# Tuning a nanobody against a Phaeocystidibacter marisrubri acetyltransferase

This site on the Phaeocystidibacter marisrubri acetyltransferase poses a problem of mixed chemistry. A helix offers small hydrophobic side chains between arginines and asparagines, while a neighbouring loop mixes acidic and nonpolar residues. A binder has to cover the greasy parts without leaving buried polar groups unpaired.

Target sequence, possibly one domain of the protein: MFQAVLKDKPVYILGNSGHAWVVIDSMSVKPVGYLSMGVAEQNPYSLEYMGIETDVDLPVWSEDCQFVAGIGNNRVRRLAANAVRANGGVMTTVIDASARVSSSATISGGSYIGIGARINAFARIGEDCIINTNAIVEHECEVGDGSHIAPAAVLLGAVRVGAGTMIGANSVVKEGVRIGNDVQIGAGSVVLENVPDGETWVGNPARKLNK

Starting nanobody (VHH): QVQLVESGGGLVQAGDSLRLSCAASGRTSSNRLMGWFRQALGKEREFVAVIFTRSGITYYTDSVKGRFTISRDNAKNTVYLQMNSLKPEDTAVYYCARDVRYDSDGYFYEDSVDYWGQGTQVTVSS

Backbone model:
Amino acid sequence: MFQAVLKDKPVYILGNSGHAWVVIDSMSVKPVGYLSMGVAEQNPYSLEYMGIETDVDLPVWSEDCQFVAGIGNNRVRRLAANAVRANGGVMTTVIDASARVSSSATISGGSYIGIGARINAFARIGEDCIINTNAIVEHECEVGDGSHIAPAAVLLGAVRVGAGTMIGANSVVKEGVRIGNDVQIGAGSVVLENVPDGETWVGNPARKLNK
Amino acid sequence: QVQLVESGGGLVQAGDSLRLSCAASGRTSSNRLMGWFRQALGKEREFVAVIFTRSGITYYTDSVKGRFTISRDNAKNTVYLQMNSLKPEDTAVYYCARDVRYDSDGYFYEDSVDYWGQGTQVTVSS
């Protein structure tokens, strides 16, 4: 079960830069304003600045409204979404009209399911995730909170991805592989084996980058 | 005015546990983040843990995950840091922090804290 943007409530977006603009273009109900750590230098959608998401004294906390995440950086997105929740706000998921999500899949709040994304049977998508343009999440995959499956990345069946992890664009993860928390998989990688928490792996086949 | 009073520091052996407390008083918080930073001799003050006091959601620096637990008692306006499996590397002055903010990369740093406690020394001998 997932939570989608409701038409009859105002929507506010976290962030107002590149990823936020991608999210806005996928929304059927456009946001009325934005929250961020400061006023955005570019404001192409003419959104009202509502303040910093950690501040307790914002008028939006007393409105019957909803919030969506528009921040590309995994750590910042998760922090900002949790600041909204700490102030009593509801984080809602945006699903692009061209995405296809299996009826047996579940998607938690605060996520973005992008243009052309495919989410298959019994997949479980956590809070504050990005399943980006043309990403494929095959049957029975699990994607932990705050993770980003980048454009055209493919998770084959029963892959498990931890929290806060980045699966780089155009990479593929072999069926059944377990990828830990806070992992970075470089773009174009072929991941054939489990990846421990906190590591960065690149290449075909993917190997740990020593740091 | 805002006052933060830490307690619970001391000298312990490696492997021991300590519990730090921080009682806050004064003006209403401008955000809902409280936490702990620490400063080892000759080093910058570094992030240890924060808690969103209303929701209870927590964040930790990597070196303390699984060993330290931050918690709160909102009725007493107090946060706690339970420190288990202490290592000599944990030796530092521990500072309570209130109205904590994160930077554009999502990191908690010294300059983003509005209010500090006086600090309490934790010393872990091998």

Numbering is sequential along each chain, not by an antibody scheme. All structures and binding effects here were computed, and none was measured.

At the outset, the nanobody's CDR1 lay along the target loop at Thr54 and Val56, CDR2 covered the helix from Leu79 to Ala86, and CDR3 reached both. Each round applied one mutation to the parent sequence, meaning the best design up to then.

## Round 1: Phe108Glu

Phe108Glu, in CDR3, was predicted to impair binding severely. The phenyl ring had rested on the target's Leu79, and with glutamate the model found no reliable docking arrangement. Putting a carboxylate against leucine probably sacrificed hydrophobic packing while costing the charge its surrounding water.

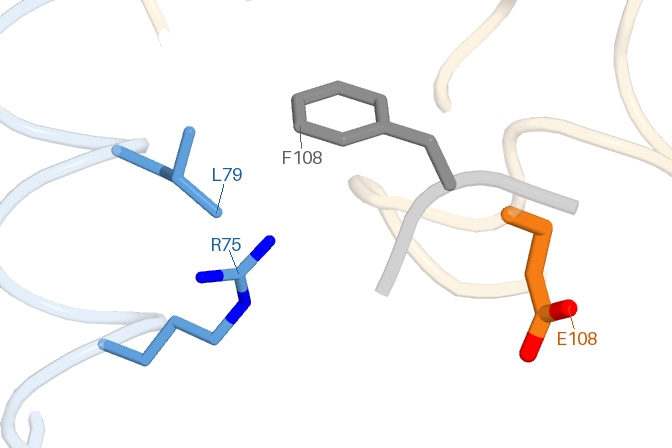
Phe108Glu overlaid on the parent pose near Arg75 and Leu79, with the old side chain gray, the new one orange and target residues blue. These views use one predicted model apiece and draw its polar contacts as dashes; the text counts only contacts that most of the models share.

## Round 2: Arg101Tyr

The CDR3 mutation Arg101Tyr was inferior by the score. Arginine had only grazed the target's Ile52 and Thr54, whereas tyrosine packed against Thr54, and the binder's Arg54 gained a hydrogen bond to the backbone of target Ala86. Those gains do not explain the decline, though losing a positive charge beside an acidic loop might.

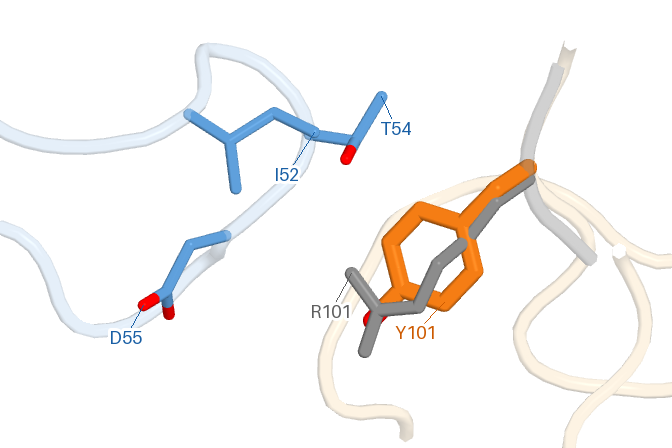
Arg101Tyr with target Ile52, Thr54 and Asp55.

## Round 3: Asp105Leu

Asp105Leu left predicted binding essentially unchanged, so the parent stayed. Both side chains at this CDR3 position merely brushed the target's Asn73, Arg75 and Val76. Leucine apparently sat too far out to bury useful surface.

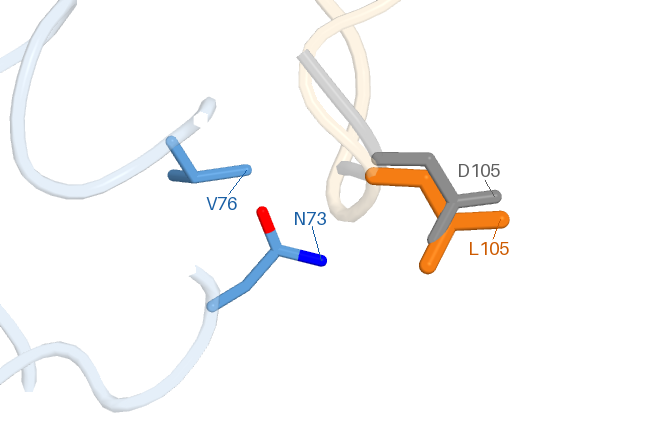
Asp105Leu with target Asn73 and Val76.

## Round 4: Ser55Ala

With Ser55Ala in CDR2, the nanobody was expected to be a stronger binder, and this became the parent sequence. Serine and alanine both packed on the target's Ala86. A methyl group plausibly suited that small nonpolar contact better than a hydroxyl with no hydrogen-bond partner on the target.

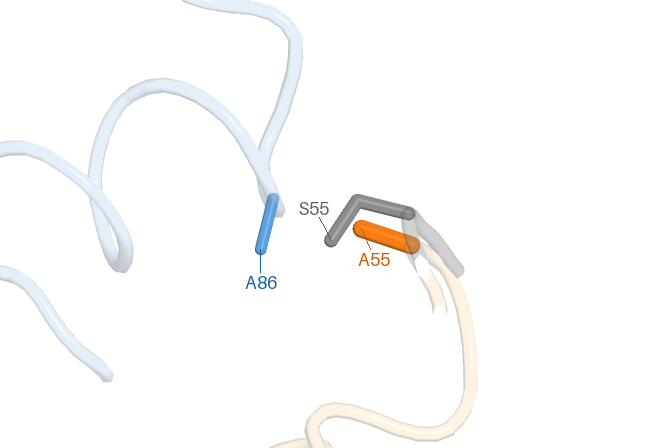
Ser55Ala with target Ala86.

## Round 5: Gly106Tyr

Gly106Tyr made the design far less likely to bind, by the model. This CDR3 glycine had hydrogen-bonded through its backbone to the target's Arg75, and the variant could not be placed with confidence. The ring may have crowded the helix, or the loop may have needed a backbone shape that glycine adopts most easily.

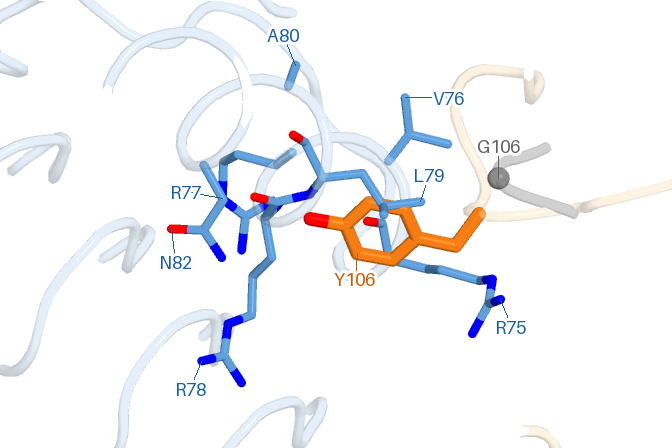
Gly106Tyr overlaid on the parent pose beside target Arg75 through Ala80 and Asn82.

## Round 6: Tyr102Gln

Tyr102Gln scored as greatly inferior to the parent. This CDR3 tyrosine had tied loop to helix, packing on the target's Met37, Thr54 and Leu79 while hydrogen-bonding to Glu53. No dependable complex emerged with glutamine, which can form hydrogen bonds but lacks the ring's broad nonpolar face.

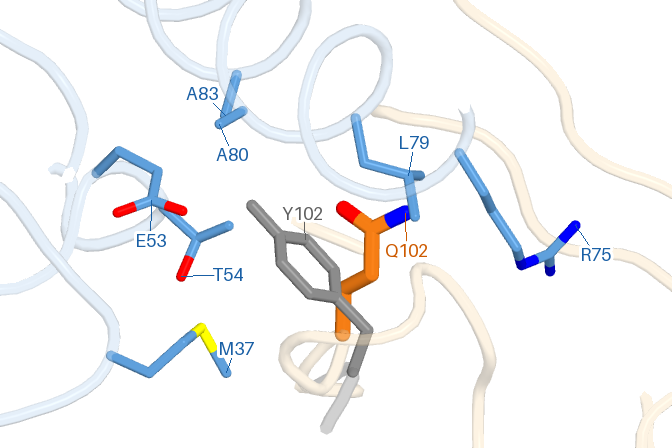
Tyr102Gln overlaid on the parent pose, with target residues including Met37, Glu53, Thr54 and Leu79.

## Round 7: Tyr102Asp

Tyr102Asp was predicted to impair binding drastically. Tyrosine's well-defined packing and hydrogen bond again gave way to an uncertain pose. Aspartate was probably too short to span the site, and its charge would be unwelcome near the target's Glu53 and Asp55.

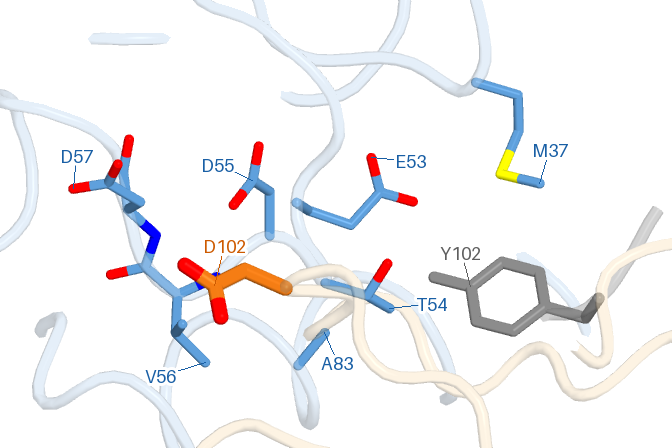
Tyr102Asp overlaid on the parent pose, with target Met37, Glu53 through Asp57, and Ala83.

## Round 8: Tyr102Met

Tyr102Met was expected to give a much weaker binder. Methionine kept hydrophobic character but offered neither a flat ring nor a hydroxyl for the target's Glu53, and its docking was unreliable too. The three substitutions together suggested a need for tyrosine's combination of shape and polarity, without separating their contributions.

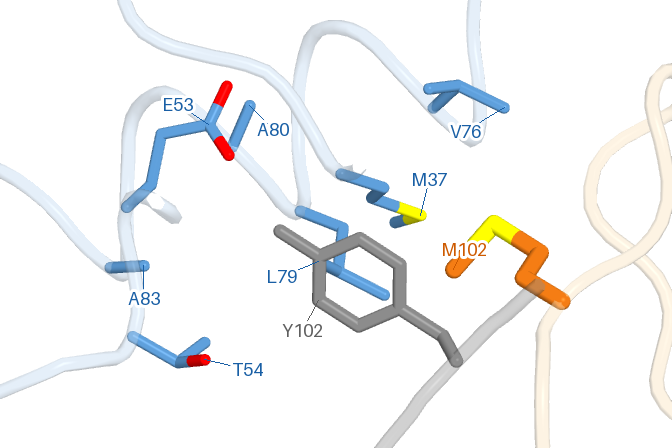
Tyr102Met with target residues including Met37, Glu53, Thr54 and Leu79.

## Round 9: Phe108Tyr

By the model, Phe108Tyr was much less likely to bind. Adding just a hydroxyl to the ring that had covered the target's Leu79 left no trustworthy pose. Along with the glutamate result, this hinted at a snug, nonpolar spot with little tolerance for polar atoms.

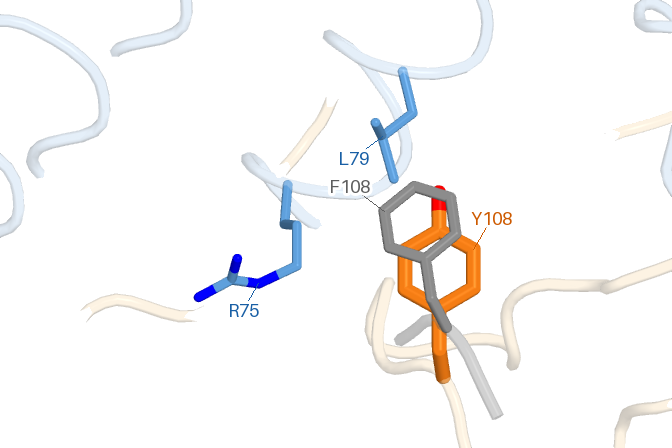
Phe108Tyr with target Arg75 and Leu79.

## Round 10: Arg32Lys

Arg32Lys, in CDR1, was predicted to impair binding. In this parent, arginine packed on the target's Val56 without its initial hydrogen bond to Asn87, and lysine packed on Val56 too. The contacts offered no explanation, but keeping the positive charge was evidently not enough.

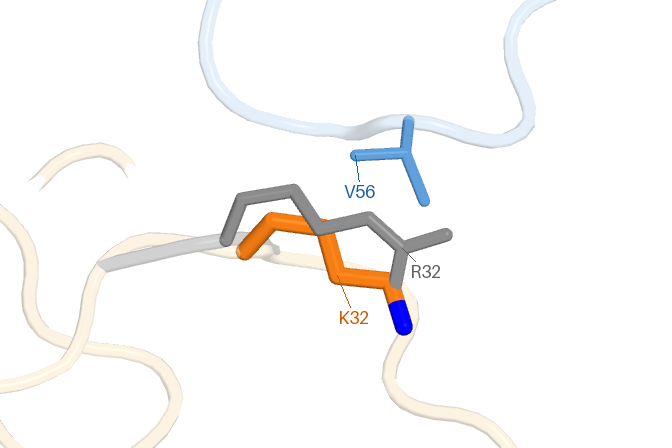
Arg32Lys with target Val56.

## Round 11: Tyr59Lys

The score put Tyr59Lys far below the parent. This CDR2 tyrosine had lain on the target's Leu79 and hydrogen-bonded to Asn82, while the lysine variant had no convincing bound arrangement. A flexible chain probably covered leucine poorly, and its charge may have been repelled by the target's nearby Arg78.

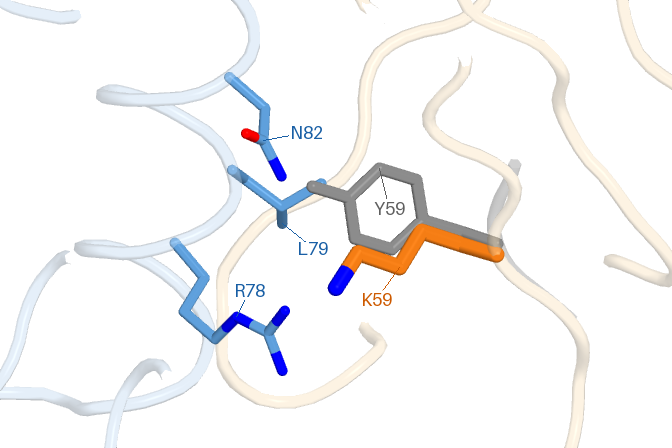
Tyr59Lys overlaid on the parent pose near target Arg78, Leu79 and Asn82.

## Round 12: Asp103Tyr

A weaker binder was expected from Asp103Tyr in CDR3. Aspartate had made only glancing contact with the target's Met37, and tyrosine made no consistent contact at all. So small a difference hardly accounts for the result; aspartate may have helped shape the loop carrying the binder's Tyr102.

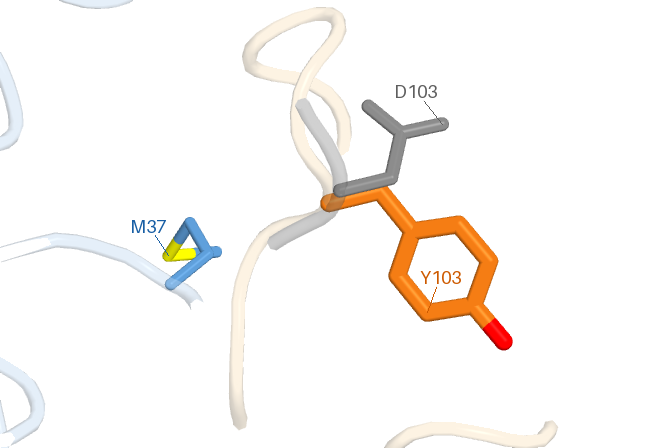
Asp103Tyr with target Met37.

## Round 13: Arg32Gln

Arg32Gln was superior by the score and joined Ser55Ala in the parent sequence. Where arginine had packed only on the target's Val56, glutamine also packed on Ala86 and Asn87, hydrogen-bonded to the backbone of Ala83, and made a backbone-to-backbone hydrogen bond with Thr54.

Elsewhere, the binder's Asn31 gained a hydrogen bond to target Thr54, and its Arg54 and Arg101 packed on target Val56 and Met37, respectively. A shorter, neutral amide seemed to fit between loop and helix better than arginine or lysine, letting the surrounding residues settle closer.

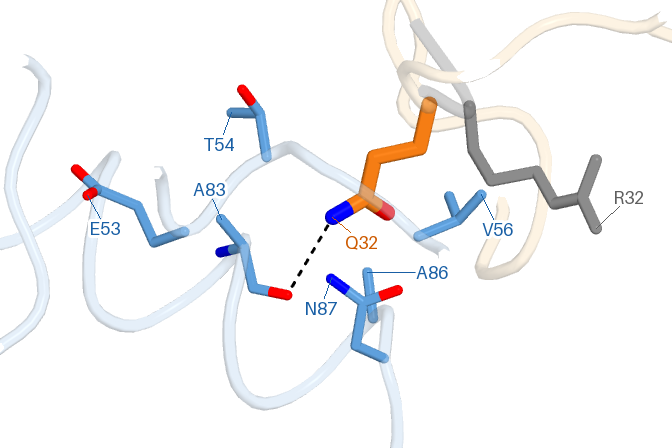
Arg32Gln with target Glu53, Thr54, Val56, Ala83, Ala86 and Asn87.

## Round 14: Ser30Gly

Ser30Gly, in CDR1, was less likely to bind, by the model. Serine's backbone hydrogen bond to the backbone of target Val56 dwindled to a faint touch, and a salt bridge that the parent now had between binder Arg101 and target Asp55 disappeared. Glycine's flexibility may have loosened this stretch of loop.

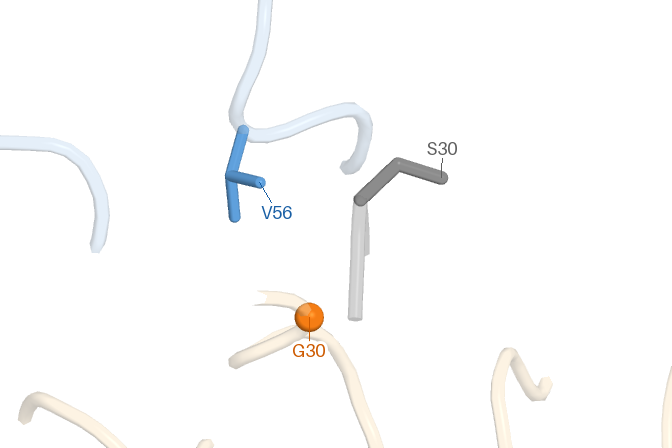
Ser30Gly near target Val56, with the parent binder overlaid on the new pose.

## Round 15: Tyr59Leu

Tyr59Leu was predicted to impair binding. Leucine preserved the packing on the target's Leu79 but lost the hydrogen bond to Asn82. The decline was milder than with lysine, albeit from a different parent, suggesting that nonpolar packing did part of tyrosine's job and that its hydroxyl or ring shape supplied more.

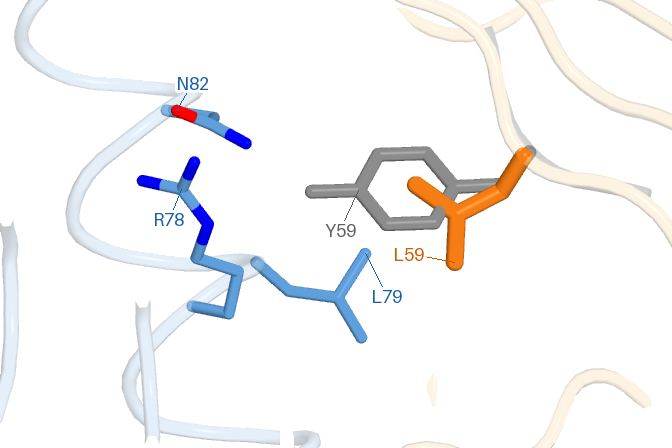
Tyr59Leu with target Arg78, Leu79 and Asn82.

## Round 16: Ser30Ala

Ser30Ala scored about level with the parent and was not carried forward. Alanine retained the backbone hydrogen bond to the target's Val56, although the binder's Asn31 lost its bond to target Thr54. Read alongside glycine, this implied that backbone geometry mattered more here than serine's hydroxyl.

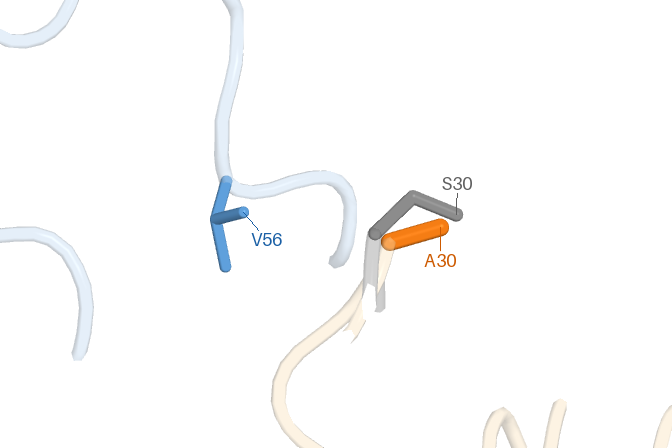
Ser30Ala with target Val56.

## Round 17: Gly106Ser

Gly106Ser was expected to be a weaker binder. In this parent, glycine only skimmed the target's Arg75, Val76 and Leu79, and serine skimmed just Val76. The binder's Leu33 gained packing on target Thr54, and its Tyr102 on target Val76 and Ala80, but the salt bridge from Arg101 to target Asp55 was lost. Even a small side chain seemed to shift CDR3 unfavorably, consistent with tyrosine's larger penalty.

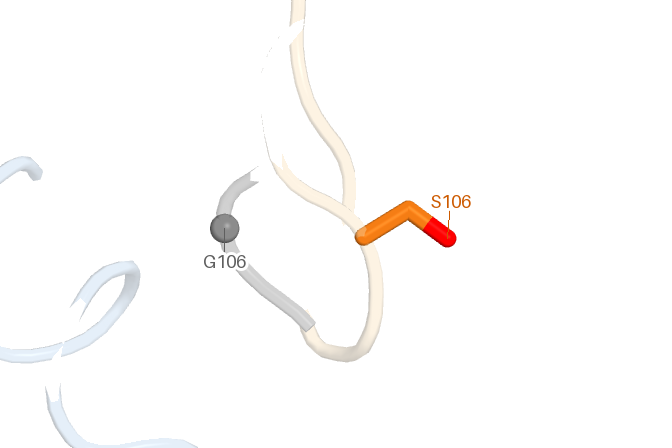
Gly106Ser, with the parent binder overlaid on the new pose and no target residue close enough to draw.

## Round 18: Asn31Leu

Asn31Leu, in CDR1, was far inferior by the score. Asparagine's hydrogen bond to the target's Thr54 gave way to leucine packing on Asp55, and the binder's Arg101 lost its salt bridge to that aspartate. Since the Thr54 bond had vanished at no clear cost in round 16, the likelier problem was a greasy group crowding the carboxylate and disrupting its pairing.

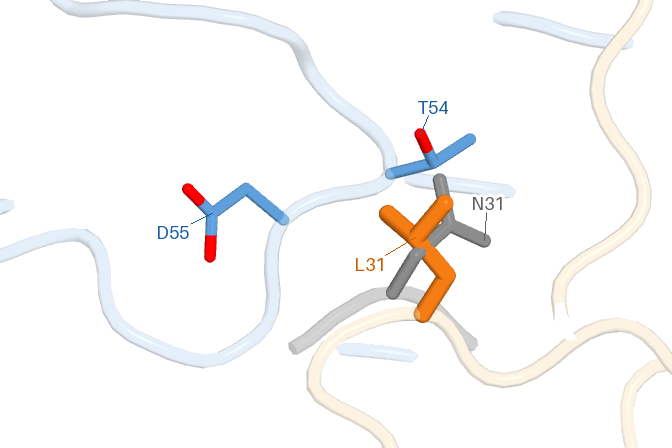
Asn31Leu with target Thr54 and Asp55.

## The resulting design and what the target wants

The best design was the round 13 parent, carrying Ser55Ala and Arg32Gln. It was much more likely to bind than the start, by the model, although its interface was predicted with only moderate confidence.

Final sequence: QVQLVESGGGLVQAGDSLRLSCAASGRTSSNQLMGWFRQALGKEREFVAVIFTRAGITYYTDSVKGRFTISRDNAKNTVYLQMNSLKPEDTAVYYCARDVRYDSDGYFYEDSVDYWGQGTQVTVSS

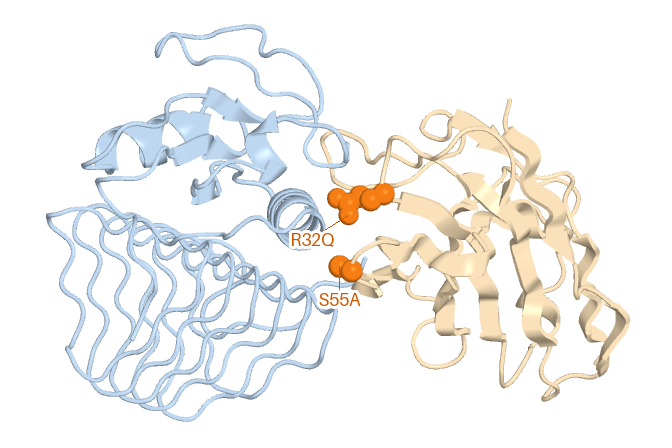
The final complex, with the target pale blue, the binder pale orange and the side chains changed from the start as orange spheres.

The predictions favored aromatic coverage of the target's Leu79. That meant phenylalanine at binder position 108, and tyrosines at 102 and 59, which also hydrogen-bonded to target Glu53 and Asn82, respectively. The binder's Phe52, Ile57 and Tyr107 also lined the helix but were never varied.

Near the target's Ala83 and Ala86, the model preferred compact, uncharged side chains: glutamine at binder position 32 and alanine at 55. Along the acidic target loop, it favored serine or alanine at 30 for backbone pairing with Val56, asparagine at 31, and arginine at 101 facing Asp55.

The changes to avoid, according to these predictions, were replacing the aromatics around target Leu79, even Phe108 with tyrosine, adding a side chain at binder position 106, putting glycine at 30, and setting a hydrophobic group against target Asp55. Extra nonpolar bulk at the peripheral binder positions 103 and 105 brought no predicted benefit.